Substitutions in a nanobody directed at PurS

The target was the PurS subunit of phosphoribosylformylglycinamidine synthase from Gloeomargaritaceae. All structures and binding outcomes here were predicted by computer, and none was measured.

Target sequence: MTAYRAEIFITLKPSVLDPAGTAITKGLQQQQYPGVQEVRIGKYIELTLTAADASTAHAQVEQMCQEVLTNPVIETYRFTLEAGR

Starting nanobody: QVQLQESGGGLVQAGGSLRLSCAASGRTSSIYIMGWFRQAPGTEREFVAAIVWDVGRTYYADSVKGRFTISIDKAKNTVYLQMNSLKPEDTAVYYCAASRYYSRDDLYDYWGQGTQVTVSS

This is the structural model for those sequences.
């Protein structure tokens, strides 16, 4: 069993409204940053796991993203996976 | 900081084969996944195939599964797309793409300039 570290980024799909991002966009524009055009908010997850090999670890992380870590109707994910600490 | 150079495109008759190549240079140690996308005039760019660099897992669009095979040559930092049983609807500009992050979408960080594949009937 080998340790793997995943860096996972979760964002709303482009077609999905982001009310928090919209509020931040307006706040920044009103506070001396008129060049801000759009702000969208996402999640960053650091995750460690043990698996027999990198292929197994990759498949497990993707399954976690699909089944637990995202709402697949409104969110998308991307990740990288590295062996070790 | 990764540069991608495609080659191998051209004109081929339906039922024929082509092999596309994509050579990666620069900070290639940061690449996690490489893939191929294609775009015909008047359409959105669509996913074709991808391979997770060190892991070797492969993914294919349903429209090419069984006909196309993606592979890598790690010594040359090169990914290949073997396209067999080509159809006129495979006609498109094919783009090589690479990213530090695995993604189901076309959210890749680096893109080649594209190579034309034309399949005549």
């Amino acid at each position: 069993m080998t340790a793997y570290r995943a860096e996972i980024f979760i964002t709303l799909k482009p077609s999905v409204l982001d009310p928090a991002g919209t509020a931040i966009t307006k706040g920044l524009q009103q506070q001396q940053y008129p060049g801000v055009q759009e702000v969208r908010i996402g999640k960053y997850i650091e995750l460690t796991l043990t698996a027999a090999d990198a292929s197994t670890a990759h498949a497990q992380v993707e399954q976690m993203c699909q089944e637990v870590l995202t709402n697949p109707v409104i969110e998308t994910y991307r990740f990288t996976l590295e062996a070790g600490r | 900081q990764v540069q991608l150079q495609e080659s191998g495109g051209g004109l081929v008759q339906a039922g024929g084969s082509l092999r596309l190549s994509c050579a990666a240079s620069g900070r290639t140690s940061s690449i996690y996944i490489m893939g191929w996308f294609r775009q015909a005039p008047g359409t959105e760019r669509e996913f074709v195939a991808a391979i997770v660099w060190d892991v070797g897992r492969t993914y294919y669009a349903d429209s090419v599964k069984g006909r196309f095979t993606i592979s890598i040559d790690k010594a040359k930092n090169t990914v290949y797309l073997q396209m067999n049983s080509l159809k006129p609807e495979d006609t498109a500009v094919y783009y090589c793409a690479a990213s530090r992050y695995y993604s189901r979408d076309d959210l890749y960080d680096y893109w080649g300039q594209g190579t034309q594949v034309t399949v005549s009937s």

Residues are numbered sequentially along each chain, with no antibody numbering scheme. The starting design sat across a helix and a neighbouring strand of the target. Its CDR2 residues Val52, Val55, Arg57 and Tyr59 lay along the helix, while Tyr32 of CDR1 reached target His58 and Leu81. CDR3 followed the strand from target Tyr77 to Thr80, with binder Tyr102 touching both strand and helix. This was the first working design.

1. The first mutant had arginine in place of Tyr102 and tryptophan in place of Ser103. Tyr102 had rested against target His58, Glu62 and Phe79, hydrogen bonding to Glu62 and pairing backbones with Phe79, while Ser103 only grazed target Tyr77 and Arg78. Predicted affinity was far lower than the working design's. No reliable pose emerged, and the effects of the two substitutions could not be separated.

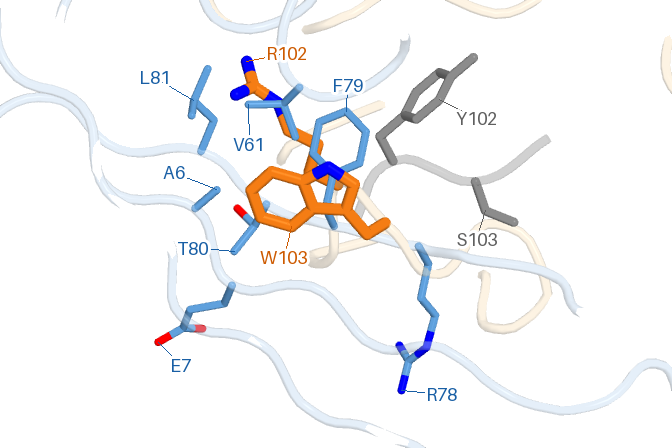
Arg102 and Trp103 laid onto the earlier pose near target Arg78, Phe79 and Thr80, with old side chains gray, new ones orange and target residues blue. Dashes in these pictures mark polar contacts in a single prediction; only those that persist from model to model count as bonds in the text.

2. This mutant carried glutamine in place of Arg57, which had hydrogen bonded to target Ser55 and leaned on Ser55 and His58. It underperformed the working design in predicted binding. Glutamine kept the Ser55 contacts but lost His58, and binder Val55 came off the helix, although binder Tyr32 and Tyr59 made new contacts. Arginine's longer side chain may have helped seat CDR2.

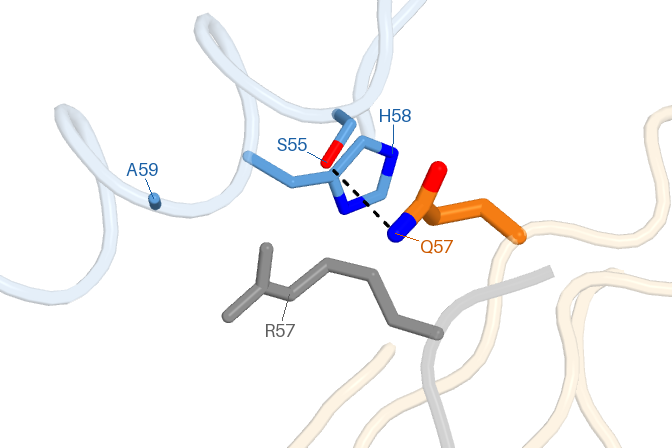
Glutamine in place of Arg57, beside target Ser55, His58 and Ala59.

3. Glutamine went in place of Tyr101 and leucine in place of Tyr102. Tyr101 had covered target Phe9, Arg78, Phe79 and Thr80, while its neighbour bridged helix and strand. When the pair was introduced, predicted binding declined sharply. The mutant could not be placed with confidence, plausibly because two broad aromatic surfaces had gone at once.

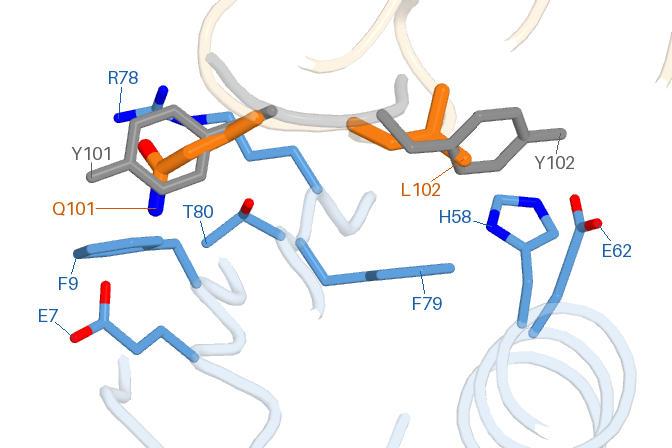
Gln101 and Leu102 laid onto the earlier pose near target Phe9, His58, Glu62 and Phe79.

4. Glycine in place of Ser103 came with phenylalanine in place of Asp109. Both old residues had brushed target Arg78, and Ser103 also Tyr77. Modelled binding was severely impaired, with no dependable pose. Such light contacts did not explain the loss, though a more flexible loop or a missing negative charge near Arg78 might have contributed.

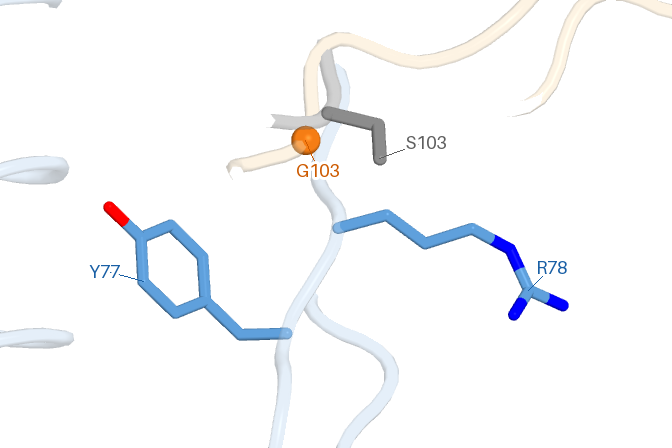
Glycine in place of Ser103, beside target Tyr77 and Arg78.

5. Here leucine stood in place of Arg100, which had formed a salt bridge with target Glu7 and a backbone hydrogen bond to target Thr80. Computed affinity fell far below that of the working design. No convincing complex was found. Leucine cannot pair with a carboxylate, so losing the salt bridge was a likely cause.

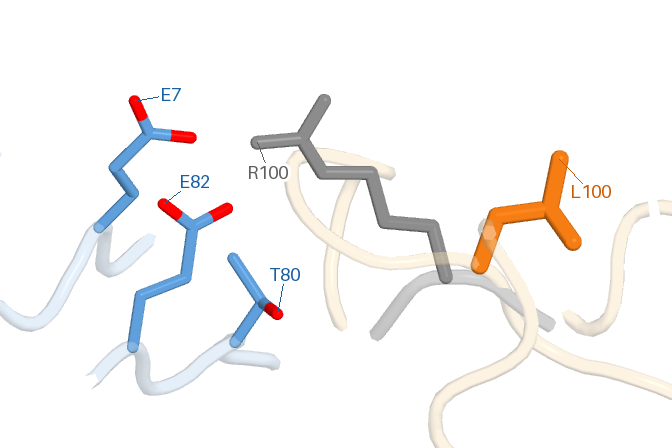
Leu100 laid onto the earlier pose near target Glu7, Thr80 and Glu82.

6. Isoleucine was tried in place of Arg100, the same partner of target Glu7 and Thr80. This mutant was predicted to bind much less well than the working design. It too lacked a reliable pose, suggesting that aliphatic bulk, however branched, was a poor replacement for a long, charged side chain.

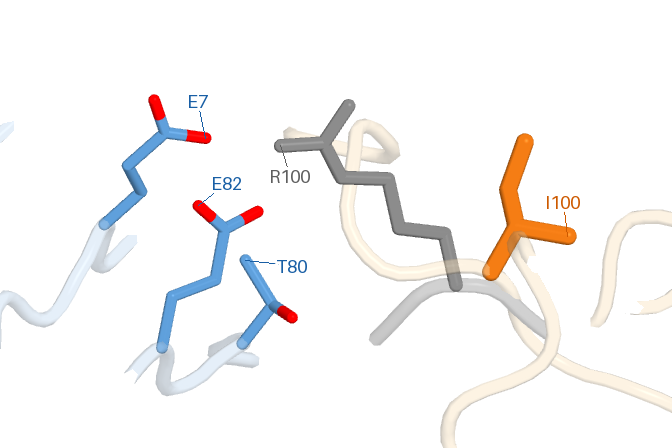
Ile100 laid onto the earlier pose near target Glu7, Thr80 and Glu82.

7. Glutamine went in place of binder Val55, which had sat against target Ala54 and Ser55. With this substitution, predicted binding declined. The pose was uncertain, but a flexible polar amide probably suited this small patch of helix less well than a compact hydrophobic group.

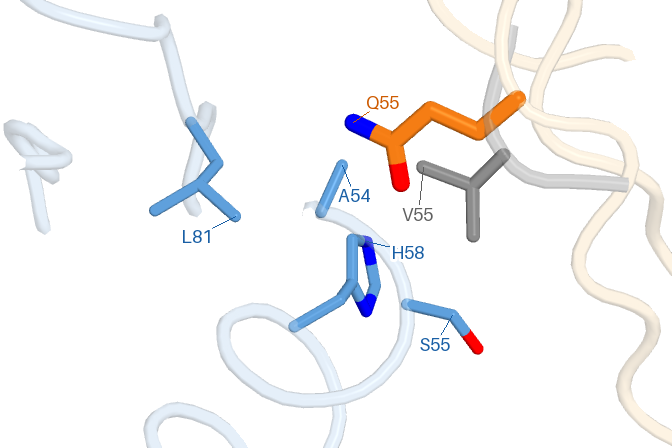
Glutamine in place of Val55, beside target Ala54, Ser55, His58 and Leu81.

8. The next mutant had valine in place of Tyr32, which had hydrogen bonded to target His58 and touched both His58 and Leu81. Predicted binding was greatly impaired, and no trustworthy pose remained. Valine is short and has no hydroxyl, so it presumably could neither span those residues nor replace the bond.

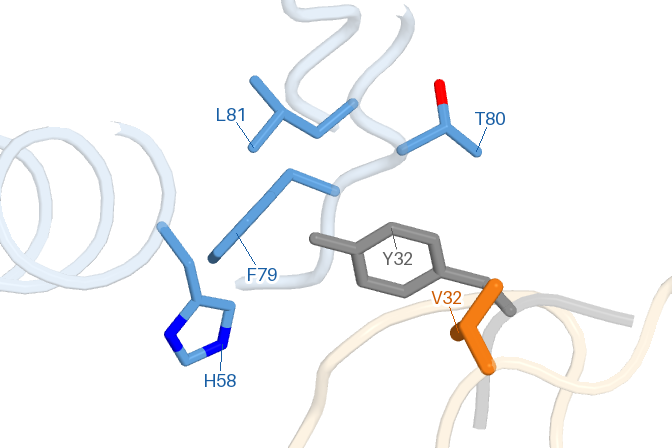
Valine in place of Tyr32, beside target His58 and Leu81.

9. Tryptophan in place of Val55 was combined with serine in place of Tyr102. The valine had contacted target Ala54 and Ser55, and the tyrosine target His58, Glu62 and Phe79. Expected affinity was far lower than the working design's. No clear pose was found. Serine may have left a gap between helix and strand, though the tryptophan could also have hurt.

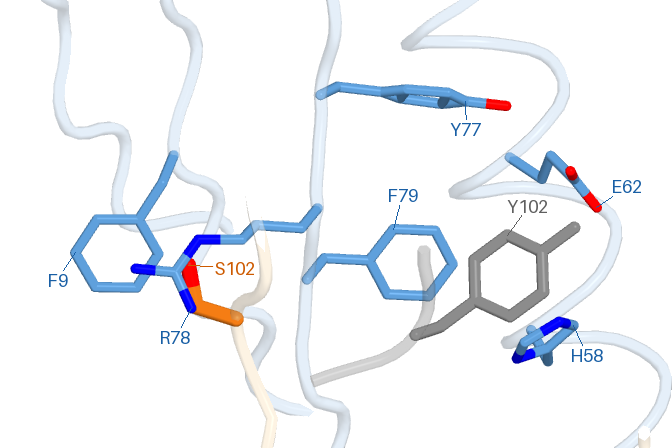
Ser102 laid onto the earlier pose near target His58, Glu62 and Phe79.

10. Valine in place of Tyr102 was the only substitution here, removing the ring that met target His58, Glu62 and Phe79. The mutant trailed the working design by a wide margin in predicted binding and had no settled pose. Valine can still make backbone hydrogen bonds, so the result pointed to a need for the larger aromatic side chain.

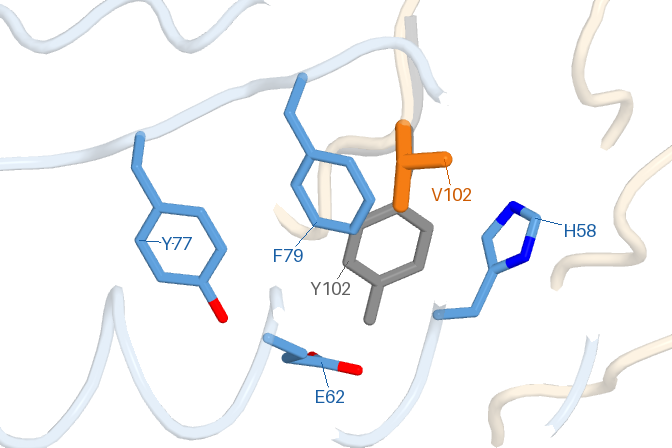
Valine in place of Tyr102, beside target His58, Glu62 and Phe79.

11. Arginine went in place of Tyr101 and asparagine in place of Tyr102. Between them, the tyrosines had covered target Phe9, His58, Glu62 and Arg78 through Thr80. Once both were replaced, modelled binding dropped steeply. The complex could not be modelled reliably. Lost aromatic packing was a likely cause, perhaps compounded by a positive charge near target Arg78.

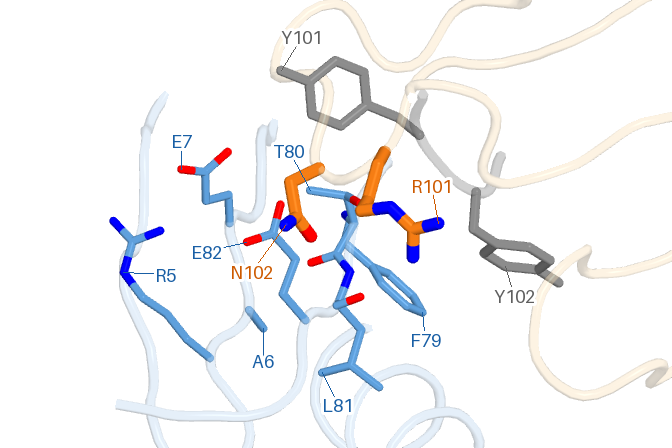
Arg101 and Asn102 laid onto the earlier pose near target Glu7, Phe79 and Thr80.

12. This mutant had valine in place of Ile33, which had no consistent target contact, and phenylalanine in place of Tyr102, the hydrogen bond partner of target Glu62. Predicted binding was improved, and this became the working design. Phe102 lost that bond but kept the packing and the backbone pairing with target Phe79, so the ring seemed to matter more than its hydroxyl. Val33 stayed off the interface, while binder Arg57 gained packing against target Ala59, and binder Tyr59 against target His58 and Glu62. Neither substitution could be credited alone.

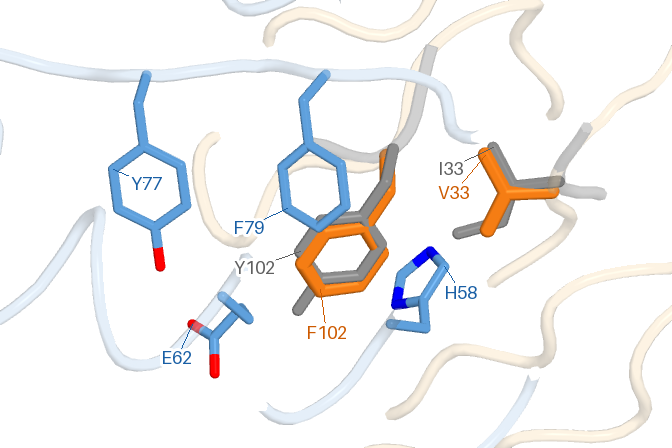
The Val33 and Phe102 substitutions, with target His58, Glu62, Tyr77 and Phe79.

13. Serine in place of Val52 came with tryptophan in place of Val55. Val52 had touched target His58, and Val55 target Ala54 and Ser55. Computed affinity was much lower than the working design's. Ser52 made no lasting contact, Trp55 lay against target Ala54, His58 and Leu81, and binder Tyr59 lost its packing against target Glu62. The missing valine contact, the bulky indole or both may have unsettled CDR2.

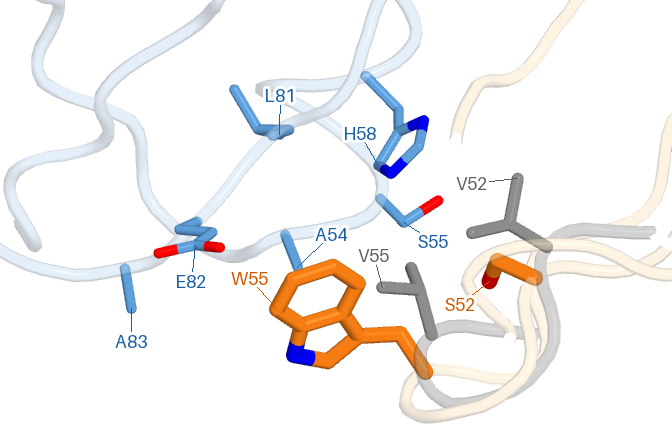
Ser52 and Trp55 in place of the valines, near target Ala54, Ser55, His58 and Leu81.

14. Isoleucine went in place of Val55, the neighbour of target Ala54 and Ser55. This mutant outperformed the working design in predicted binding and was carried forward. Ile55 touched the same residues. Elsewhere, binder Asp105 traded packing for a hydrogen bond with target Thr76, and binder Tyr59 lost its packing against target Glu62. One extra carbon may have filled the patch better, though the contacts did not clearly explain the gain.

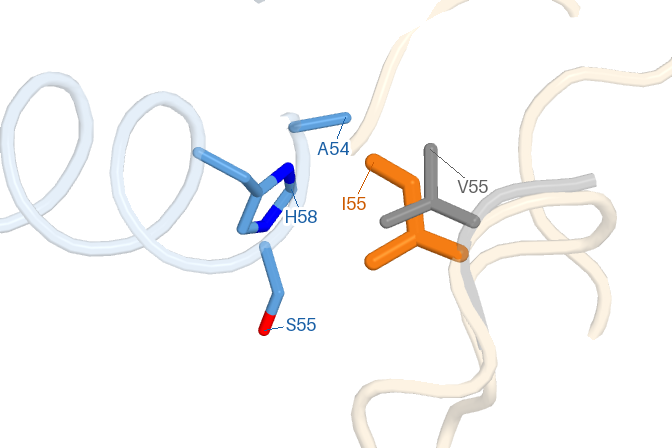
Isoleucine in place of Val55, beside target Ala54, Ser55 and His58.

15. Tryptophan was put in place of both Ile55 and Arg100, the first resting on target Ala54 and Ser55, the second bonded to target Glu7 and Thr80. With these introduced, predicted binding declined greatly. Trp55 reached target Ala54, His58 and Leu81, but Trp100 only skimmed Thr80. Hydrogen bonds from binder Arg57 and Asp105 also disappeared. The lost salt bridge probably contributed, although bulk at binder position 55 may have shared the blame.

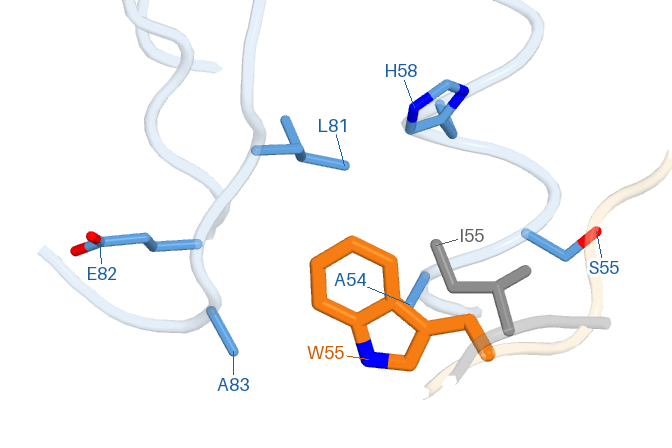
Tryptophan in place of Ile55, near target Ala54, Ser55, His58 and Leu81.

16. Arginine in place of Trp53 was paired with tyrosine in place of Phe102. Trp53 had no stable target contact, while Phe102 lay against target His58, Glu62 and Phe79. Modelled binding was improved, making this the working design. Arg53 also stayed off the target, and Tyr102 regained the Glu62 hydrogen bond. Binder Ile55 reached target Leu81, and binder Tyr32 and Tyr59 bonded to the backbones of target Leu81 and His58, respectively. Tyr32 gave up some packing, and binder Arg100 lost its bond to target Thr80. Since the reverse swap at 102 had also been part of a gain, the hydroxyl could not simply take the credit.

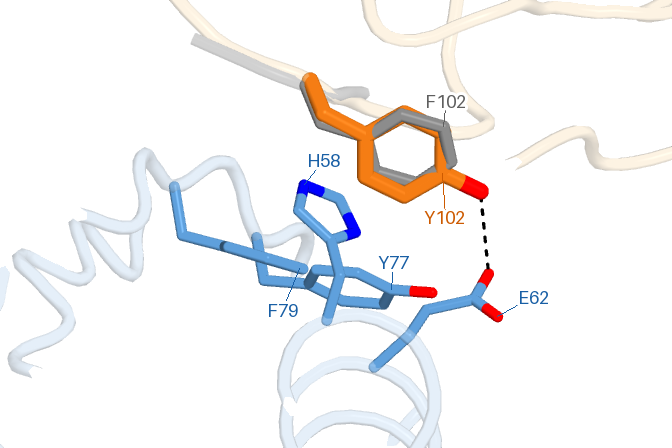
Tyrosine in place of Phe102, beside target His58, Glu62 and Phe79.

17. This mutant had tryptophan in place of Tyr102 and isoleucine in place of Ser103. Tyr102 had bridged helix and strand, and Ser103 by now touched target Arg78 and hydrogen bonded to the backbone of target Tyr77. Predicted affinity was far below the working design's. Trp102 kept the tyrosine's contacts, but Ile103 lost the Tyr77 bond. Binder Val52 came away from target His58, and binder Ile55 from target Leu81. The missing serine hydroxyl, or a larger ring nudging CDR2, could have been responsible.

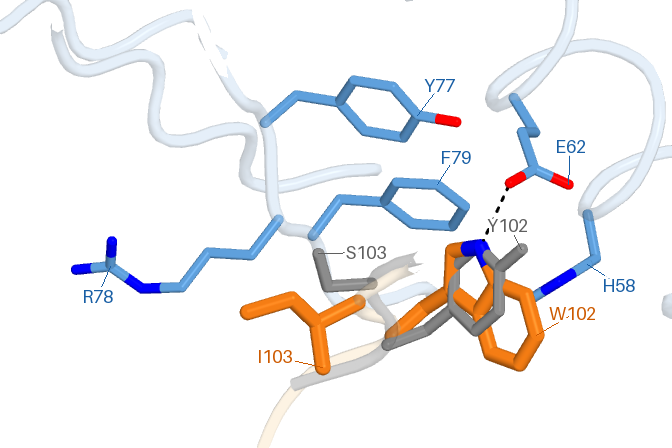
The Trp102 and Ile103 substitutions, beside target His58, Glu62, Tyr77 and Arg78.

18. Phenylalanine went in place of Tyr101, which had covered target Phe9 and Arg78 through Thr80, and arginine in place of Tyr102, which had met target His58, Glu62 and Phe79. The mutant fell far short of the working design in predicted binding and gave no credible pose. Arginine was the more drastic change and the likelier cause, despite the nearby glutamate, but neither substitution was tested alone.

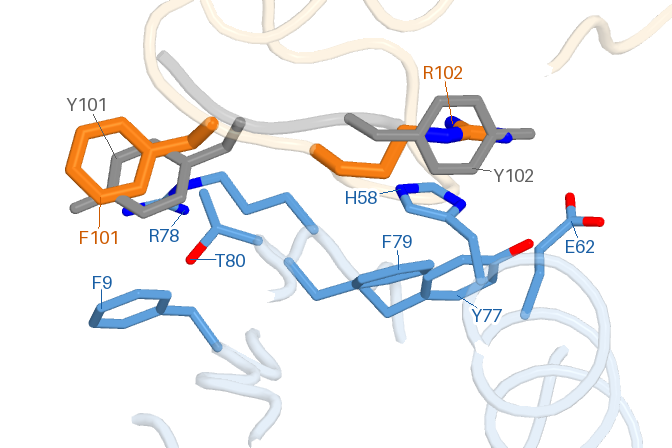
Phe101 and Arg102 laid onto the earlier pose near target Phe9, His58, Glu62 and Phe79.

The best design overall was mutant 16, with valine in place of Ile33, arginine in place of Trp53 and isoleucine in place of Val55. Position 102 had returned to tyrosine. Its predicted binding was far better than the starting design's, and its interface was modelled with confidence.

Final nanobody: QVQLQESGGGLVQAGGSLRLSCAASGRTSSIYVMGWFRQAPGTEREFVAAIVRDIGRTYYADSVKGRFTISIDKAKNTVYLQMNSLKPEDTAVYYCAASRYYSRDDLYDYWGQGTQVTVSS

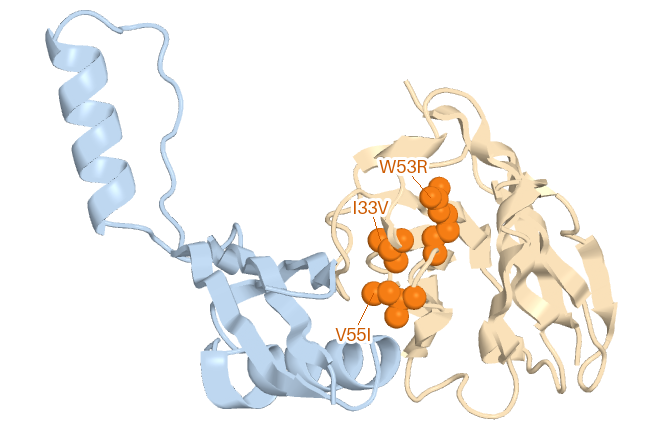
The final complex, with the target pale blue, the binder pale orange and side chains that differ from the start as orange spheres.

The predictions favored a binder that held the target's helix and strand together, with aromatic residues at the centre. Binder Tyr101 covered target Phe9 and Arg78 through Thr80. Binder position 102 accepted tyrosine or phenylalanine against target His58, Glu62 and Phe79, and every mutant with anything else there fared far worse, though only valine was tested alone. Beside these in the final model, binder Ser103 bonded to the backbone of target Tyr77, and binder Arg104 formed a salt bridge with target Glu62.

Along the helix, the predictions favored a medium-sized, branched hydrophobic residue at binder position 55, with isoleucine ahead of valine and glutamine behind it. They also favored the reach of binder Arg57 and Tyr32, while binder Val52 and Tyr59 completed the contacts around target His58. Binder Arg100 looked worth keeping, since every mutant with a hydrophobic replacement fared far worse, although it was not among the final model's main contacts. The predictions argued against stripping the rings from the interface tyrosines, and equally against assuming that more bulk would help: every mutant that introduced a tryptophan, always alongside another substitution, was predicted to bind far less well.